# An antibody Fv against Lachnospiraceae poly(A) polymerase

Target sequence: MKVREIENPIKFFSIVDRCQGDVELVSGVGDCINLKSKVTQMYTLVNVFRCGYVRELELSVPNPSDRELIDRSL

Starting heavy chain (HC) and light chain (LC), each numbered sequentially: VH: EVQLVESGGGLVKPGGSLKLSCAASGFTFYLAKMSWVRQTPEKRLEWVAMIYGLDGTTYYPDSVKGRFTISRDNAKNTLYLQMSSLRSEDTAMYYCARNVANKGLGYWGQGTLVTVSA VL: DIQMTQSPASQSASLGESVTITCLASQTIYKYLAWYQQKPGKSPQLLIYAADNLEDGVPSRFSGSGSGTKFSFKISSLQAEDFVSYYCQQFYSTPYTFGGGTKLEIK

Folding the sequences together gives this model.
């Protein structure tokens, strides 16, 4: 799923933390990056959210209830 | 070009231990989600371990949980599978594989044979 | 755990014919299904991902379909190199599980 116009990375990670299943950040070359991990969230904050705003992220979220949670919260 | 080369297979007695290695090249290893998959003599495929990049979170099926440990050395671009308390049913060709988002196991090594026999 | 039931276990066919292989999941996996080909003495190779998408470089005679619990894999106009083994795999949730495989033999 694609998530757009992310202005608040702290809010974004709190929504990810509330998901019950896997939430993976997908890279352009198909890497599966575990966003449920604090180490990975810190990496993403530093390397992806440099200016605090992200135009688009691609996520892999197999659980449909988690996809709905992300969609309605962002 | 993605390359995965397994090594460390061999003959071992029941109850023994063995450590497999997989040398990886052609991609950013420390970001990659990696798996071990085995193929039995009956040609059944069984996923036996997975590890995330960055944070190193691991997953195992119940059949090997507590006996097998997947690990990685990102500085050496190497994936490992430590196997202990080996049983005859662990006899298989062991493949190293790279998980690709939304595709499953996009890249596989050539395999290394593990034989567990008295 | 999600069980994958693949049928048939073996199938005979002639050059130029079409065959269909099926996989049934014990619960919904949506479209999180891959199909692999394995030639004798070689590792498996990804053919189809997300139930119905051809991997780059895979001939168009291969196709996949389905969602939820029922999935089909079809080879149209069989070529000599197609008489090998095929496996489905779910990658929806761990443990990621495979079907039992289908060996395709020339008649």
């Amino acid at each position: 799923m694609k998530v757009r116009e992310i202005e608040n990375p702290i809010k974004f990670f709190s929504i990810v933390d509330r998901c019950q299943g896997d939430v993976e950040l997908v890279s352009g070359v198909g890497d599966c990056i575990n966003l449920k991990s604090k180490v990975t969230q810190m990496y993403t904050l530093v390397n992806v959210f440099r200016c605090g705003y992200v135009r688009e992220l691609e996520l892999s979220v197999p659980n449909p209830s988690d996809r709905e949670l992300i969609d309605r919260s962002l | 070009e993605v390359q995965l080369v397994e090594s460390g297979g061999g003959l071992v007695k029941p109850g023994g231990s063995l450590k497999l290695s997989c040398a990886a090249s052609g991609f950013t290893f420390y970001l990659a989600k990696m798996s071990w998959v085995r193929q039995t003599p009956e040609k059944r495929l069984e996923w036996v371990a997975m590890i995330y990049g960055l944070d190193g979170t691991t997953y195992y099926p119940d059949s090997v949980k507590g006996r097998f440990t997947i690990s990685r050395d990102n500085a050496k671009n190497t994936l490992y599978l430590q196997m202990s308390s080996l049983r005859s049913e662990d006899t298989a060709m062991y493949y190293c594989a790279r998980n690709v988002a939304n595709k499953g196991l996009g890249y596989w090594g050539q395999g290394t044979l593990v034989t567990v026999s008295a | 755990d999600i069980q994958m039931t693949q049928s048939p276990a073996s199938q005979s066919a002639s050059l130029g014919e079409s065959v269909t292989i099926t996989c049934l999941a014990s619960q919904t996996i949506y479209k999180y299904l891959a199909w692999y080909q394995q030639k004798p003495g070689k590792s498996p190779q990804l053919l189809i991902y997300a139930a119905d998408n051809l991997e780059d470089g895979v001939p168009s005679r291969f196709s996949g379909s389905g969602s939820g619990t029922k999935f089909s894999f079809k080879i149209s106009s069989l070529q000599a190199e197609d008489f090998v083994s095929y496996y489905c795999q779910q990658f929806y949730s761990t443990p990621y599980t495979f079907g039992g495989g289908t060996k395709l033999e020339i008649k």

All structures and outcomes here were computed, by predicting each complex and scoring its interface, and none was measured.

## The light chain and the target's prolines

The first variant, LC Y92W, replaced a tyrosine that lay against target Pro62. It ranked lower than the starting design, which remained the incumbent. Tryptophan touched the same proline, so the larger ring apparently added bulk without finding another partner.

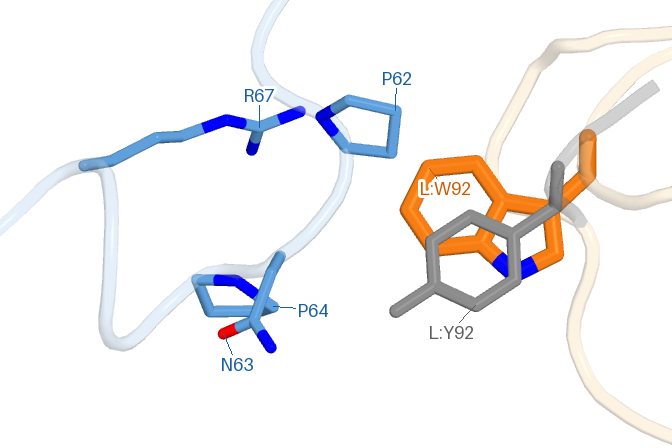
LC Y92W near target Pro62 and Pro64, with the old side chain gray, the new one orange and the target's residues blue. In every panel, a dashed line is a polar contact in that particular model; the text counts only contacts that most of the models share.

HC V100I and LC Y32R came together, at residues that contacted target Gly30 and Pro62, respectively. Predicted affinity rose, and the pair became the incumbent. Both contacts survived, while LC Arg32 and HC Asn102 each gained a hydrogen bond to target Ser60. Those bonds may have outweighed the arginine's closeness to the like-charged target Arg67, although neither substitution was tested alone.

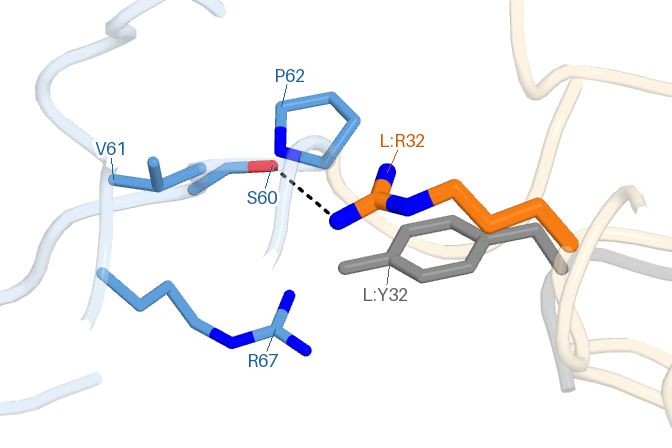
LC Y32R with target Ser60, Pro62 and Arg67.

LC Y30H changed the ring resting on target Pro64. The variant scored about level with the incumbent and was not kept. Histidine preserved the contact, suggesting that either flat ring could cover this proline.

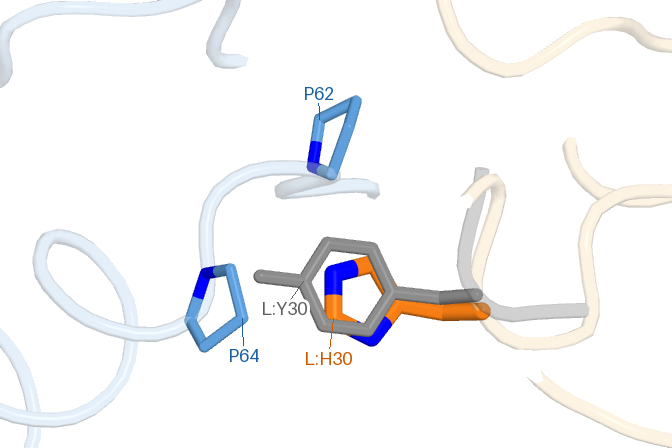
LC Y30H beside target Pro62 and Pro64.

LC Y92Q returned to the tyrosine on target Pro62. The modelled interface improved, and the substitution was carried forward. Glutamine still touched the proline and also hydrogen-bonded to its backbone. A flexible amide able to reach that backbone probably suited the site better than either aromatic side chain.

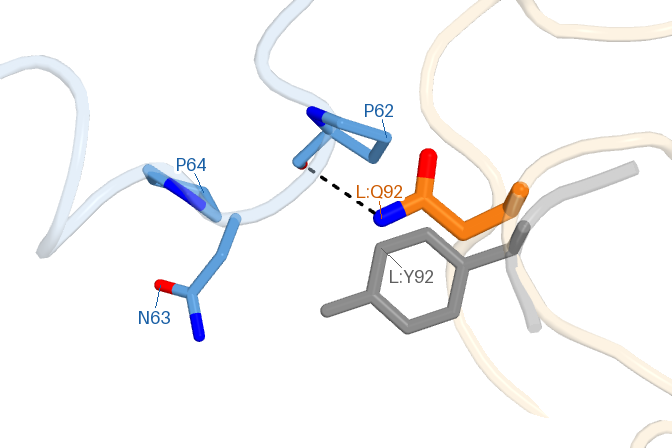
LC Y92Q with target Pro62, Asn63 and Pro64.

## The heavy chain at the Tyr43 helix

HC Y30F removed the hydroxyl from a tyrosine that both packed against target Tyr43 and hydrogen-bonded to it. Predicted affinity was essentially unchanged, and the incumbent stood. Phenylalanine kept the packing, so the lost bond seemed to be worth little.

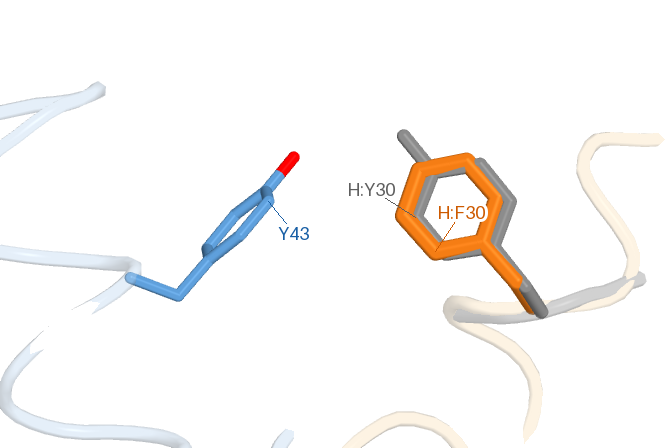
HC Y30F next to target Tyr43.

The next variant combined HC L54I, N99S and L105F. HC Leu54 had contacted target Tyr43, HC Asn99 had grazed target Gly30 and Cys32, and HC Leu105 had no consistent partner. The combination scored above the incumbent and replaced it.

HC Ile54 now reached target Thr40 as well as Tyr43, and HC Asp55 picked up target Val39. HC Ser99 only brushed the target, and HC Phe105 made no lasting contact. HC Leu31 lost target Asp31, and LC Gln92 kept its hydrogen bond but lost its packing on target Pro62. A closer fit to the helix is a plausible explanation, but the three substitutions could not be credited separately.

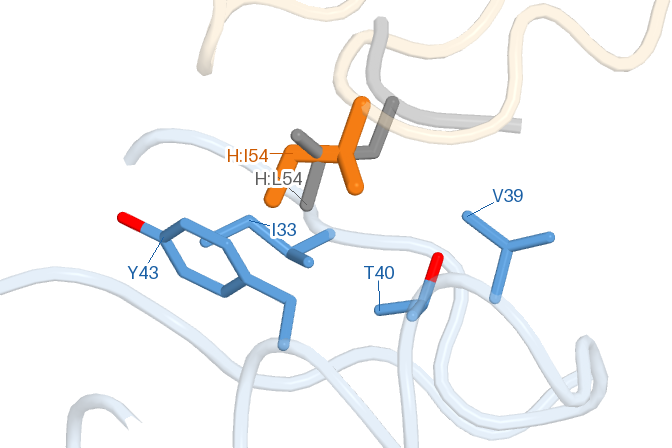
HC L54I among target Ile33, Val39, Thr40 and Tyr43.

## Around the target's Glu24–Asp31 stretch

HC K33R and R98L altered two salt bridges: HC Lys33 paired with target Glu24 and also touched Cys32, while HC Arg98 paired with target Asp31. The variant ranked far lower, and no reliable complex was predicted. Leucine cannot balance an aspartate's charge, which was the likelier problem, though the larger arginine at HC 33 may also have fitted poorly.

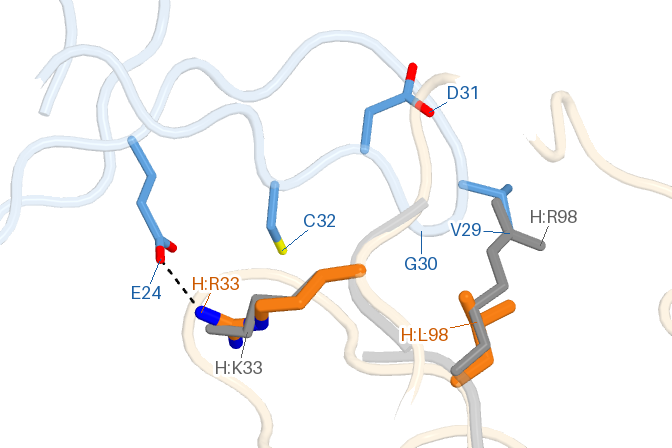
HC K33R and R98L with target Glu24, Asp31 and Cys32.

HC A32S and A101T enlarged two alanines. The first skimmed target Asp31, and the second sat against target Val26 and shared a backbone hydrogen bond with Gly30. The pair was computed to be unfavorable and was dropped. These contacts all persisted, with added packing of HC Thr101 on target Gly30 and HC Ile54 on target Ile33. The contacts did not explain the result, although burying a hydroxyl can be costly.

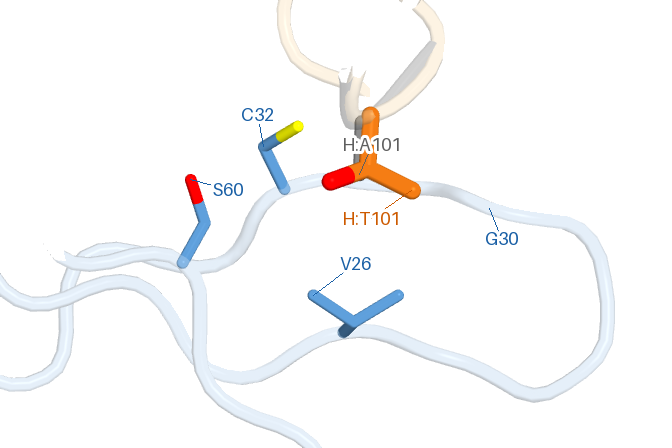
HC A101T near target Val26, Gly30 and Cys32.

HC I54V, R98L and I100V changed the residues facing target Thr40 and Tyr43, Asp31, and Gly30, respectively. Predicted affinity fell sharply, and the binding mode became uncertain. Valine at HC 100 had been tolerated in the starting design, so suspicion again fell on the lost salt bridge, perhaps compounded by a shorter side chain at the helix.

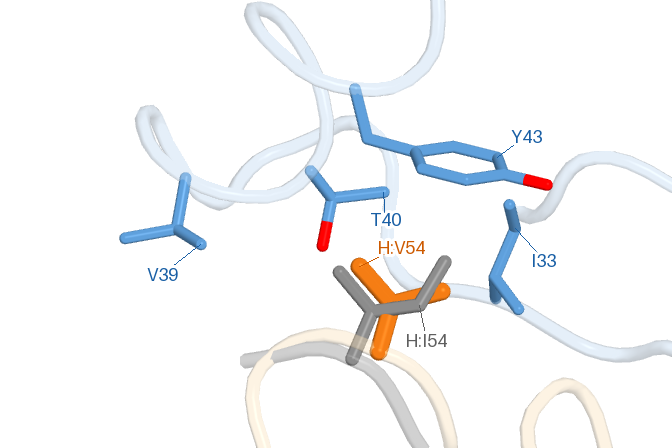
HC I54V with target Val39, Thr40 and Tyr43.

## HC CDR2 and the neighboring contacts

HC Y52R and D55L arrived with LC Y30F. HC Tyr52 had hydrogen-bonded to target Glu24 and lain across Glu24, Cys32 and Asn34. HC Asp55 had hydrogen-bonded to target Asn34 and Ser37 and touched Val39, while LC Tyr30 covered target Pro64. The variant scored far below the incumbent, with no trustworthy pose. Disrupting both polar HC contacts probably mattered more than the conservative LC substitution.

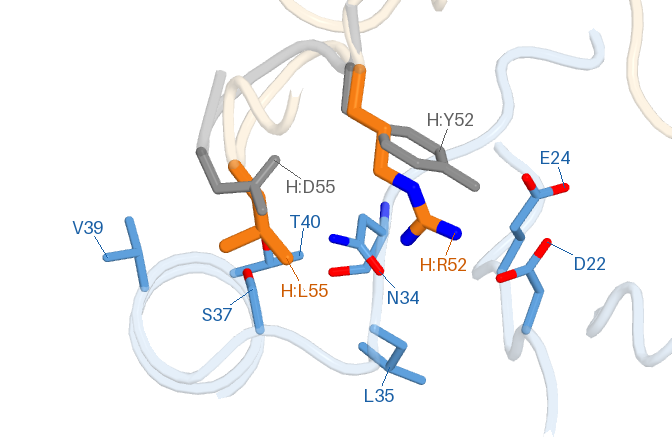
HC Y52R and D55L, laid onto the earlier design's pose, with target Glu24, Asn34 and Ser37.

HC D55T and A101D replaced the aspartate bonded to target Asn34 and Ser37 and the alanine beside target Val26 and Gly30. This was computed to be strongly unfavorable, and the Fv could not be placed with confidence. Threonine may have been unable to reproduce the hydrogen bonds, and the new carboxylate would have faced a hydrophobic valine, not far from the acidic target Asp31.

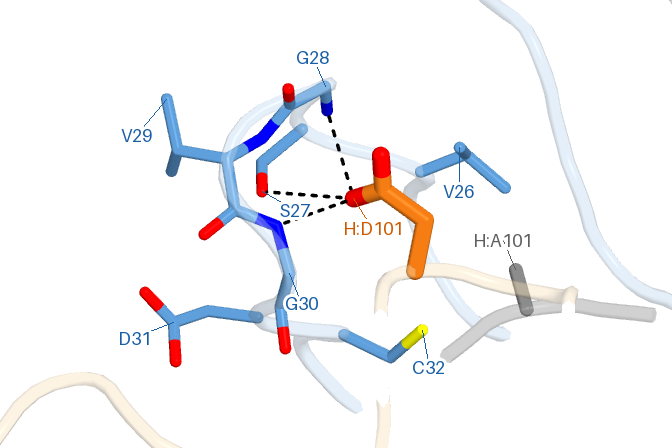
HC A101D near target Val26, Gly30 and Asp31.

HC D55G, on its own, removed the side chain that engaged target Asn34, Ser37 and Val39. The modelled interface deteriorated, and the incumbent stayed. Glycine made only glancing contacts, and HC Leu31 lost target Tyr43. A new backbone hydrogen bond between HC Ile54 and target Thr40 apparently could not make up for the aspartate's missing bonds.

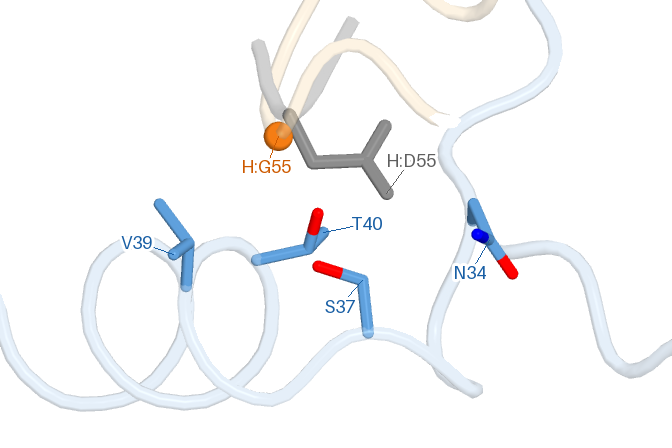
HC D55G with target Asn34, Ser37, Val39 and Thr40.

HC Y30R, HC R98N and LC Y30F changed the partners of target Tyr43, Asp31 and Pro64, respectively. The variant ranked much lower and gave no dependable structure. Asparagine is polar, but too short and too neutral to reproduce the salt bridge. Every variant lacking HC Arg98 fared this way, which implicated that charge, though each carried other substitutions too.

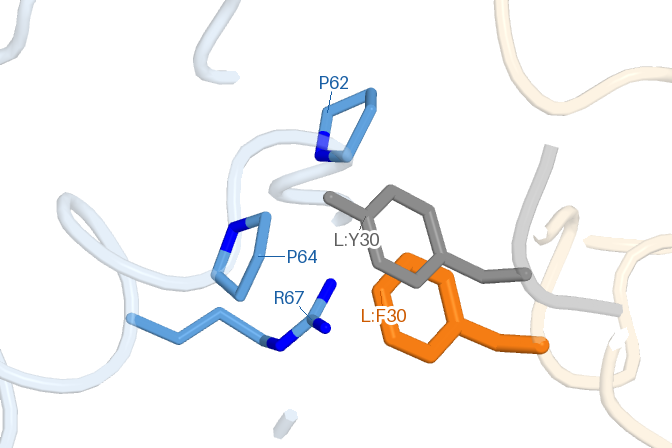
LC Y30F near target Pro62, Pro64 and Arg67.

HC Y52L and LC R32L put leucines in place of the tyrosine spanning target Glu24, Cys32 and Asn34 and the arginine against target Pro62. Predicted affinity fell steeply, leaving no convincing pose. Leucine offers neither the tyrosine's flat face nor its hydroxyl, a likely cost, although the LC substitution may have contributed.

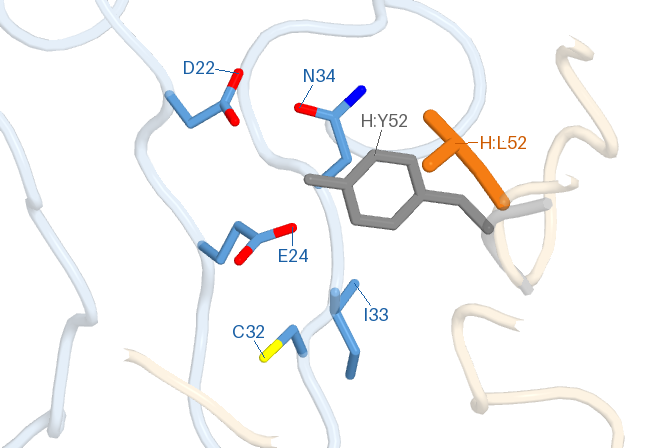
HC Y52L with target Glu24, Cys32 and Asn34.

HC Y52F and D55G removed the groups that hydrogen-bonded to target Glu24 and to target Asn34 and Ser37. The modelled interface deteriorated greatly. HC Phe52 still lay against target Glu24 and Asn34, but lost the hydrogen bond and the Cys32 contact, and HC Tyr30 lost its bond to target Tyr43. Small gains at HC Leu31 and Ile54 did not compensate. Because HC D55G alone had cost less, the HC Tyr52 hydroxyl appeared to matter, at least in this background.

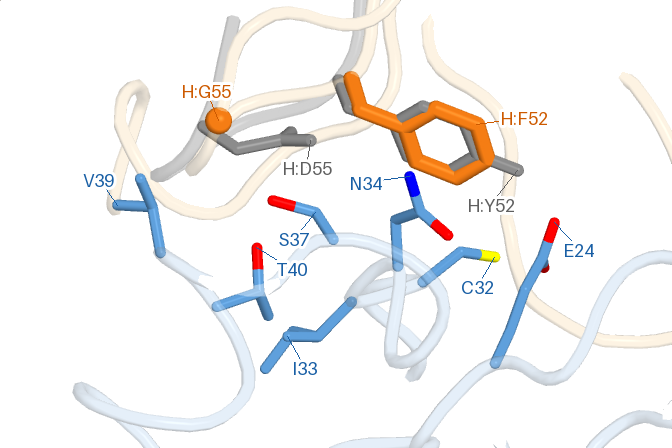
HC Y52F and D55G with target Glu24, Cys32, Asn34 and Ser37.

## What the target asks of a binder

The best design carried HC L54I, N99S, V100I and L105F with LC Y32R and Y92Q. It ranked far higher than the start, with a confidently predicted interface.

Its sequence: VH: EVQLVESGGGLVKPGGSLKLSCAASGFTFYLAKMSWVRQTPEKRLEWVAMIYGIDGTTYYPDSVKGRFTISRDNAKNTLYLQMSSLRSEDTAMYYCARSIANKGFGYWGQGTLVTVSA VL: DIQMTQSPASQSASLGESVTITCLASQTIYKRLAWYQQKPGKSPQLLIYAADNLEDGVPSRFSGSGSGTKFSFKISSLQAEDFVSYYCQQFQSTPYTFGGGTKLEIK

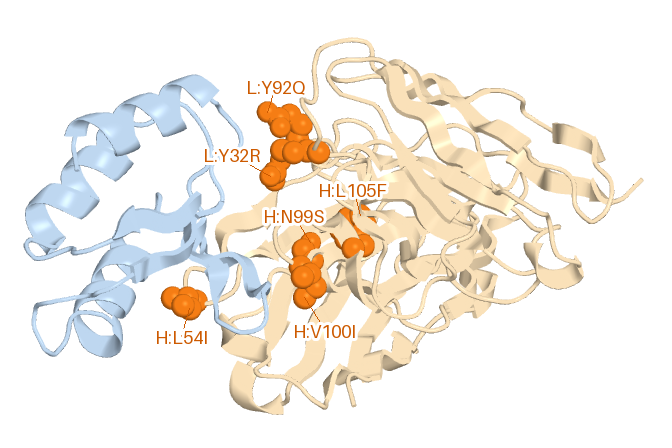
The whole final complex, with the target pale blue, the binder pale orange and the side chains that differ from the start as orange spheres.

The predictions favored a polar core on the heavy chain: HC Lys33 and Arg98 opposite target Glu24 and Asp31, HC Tyr52 offering its hydroxyl to target Glu24, and HC Asp55 bonding to target Asn34 and Ser37. Of these, only the aspartate was tested alone.

Around that core, the favored design placed a ring at HC 30 against target Tyr43, isoleucines at HC 54 and 100 against the helix and target Gly30, and a small HC Ala101 beside target Val26. On the light chain, target Pro64 accepted tyrosine or histidine at LC 30, while target Pro62 was best served by glutamine at LC 92, with arginine alongside at LC 32. The predictions argued against extra aromatic bulk at LC 92 and against stripping the core of its charges or hydrogen-bonding groups, and, more tentatively, against larger polar or acidic side chains at HC 101.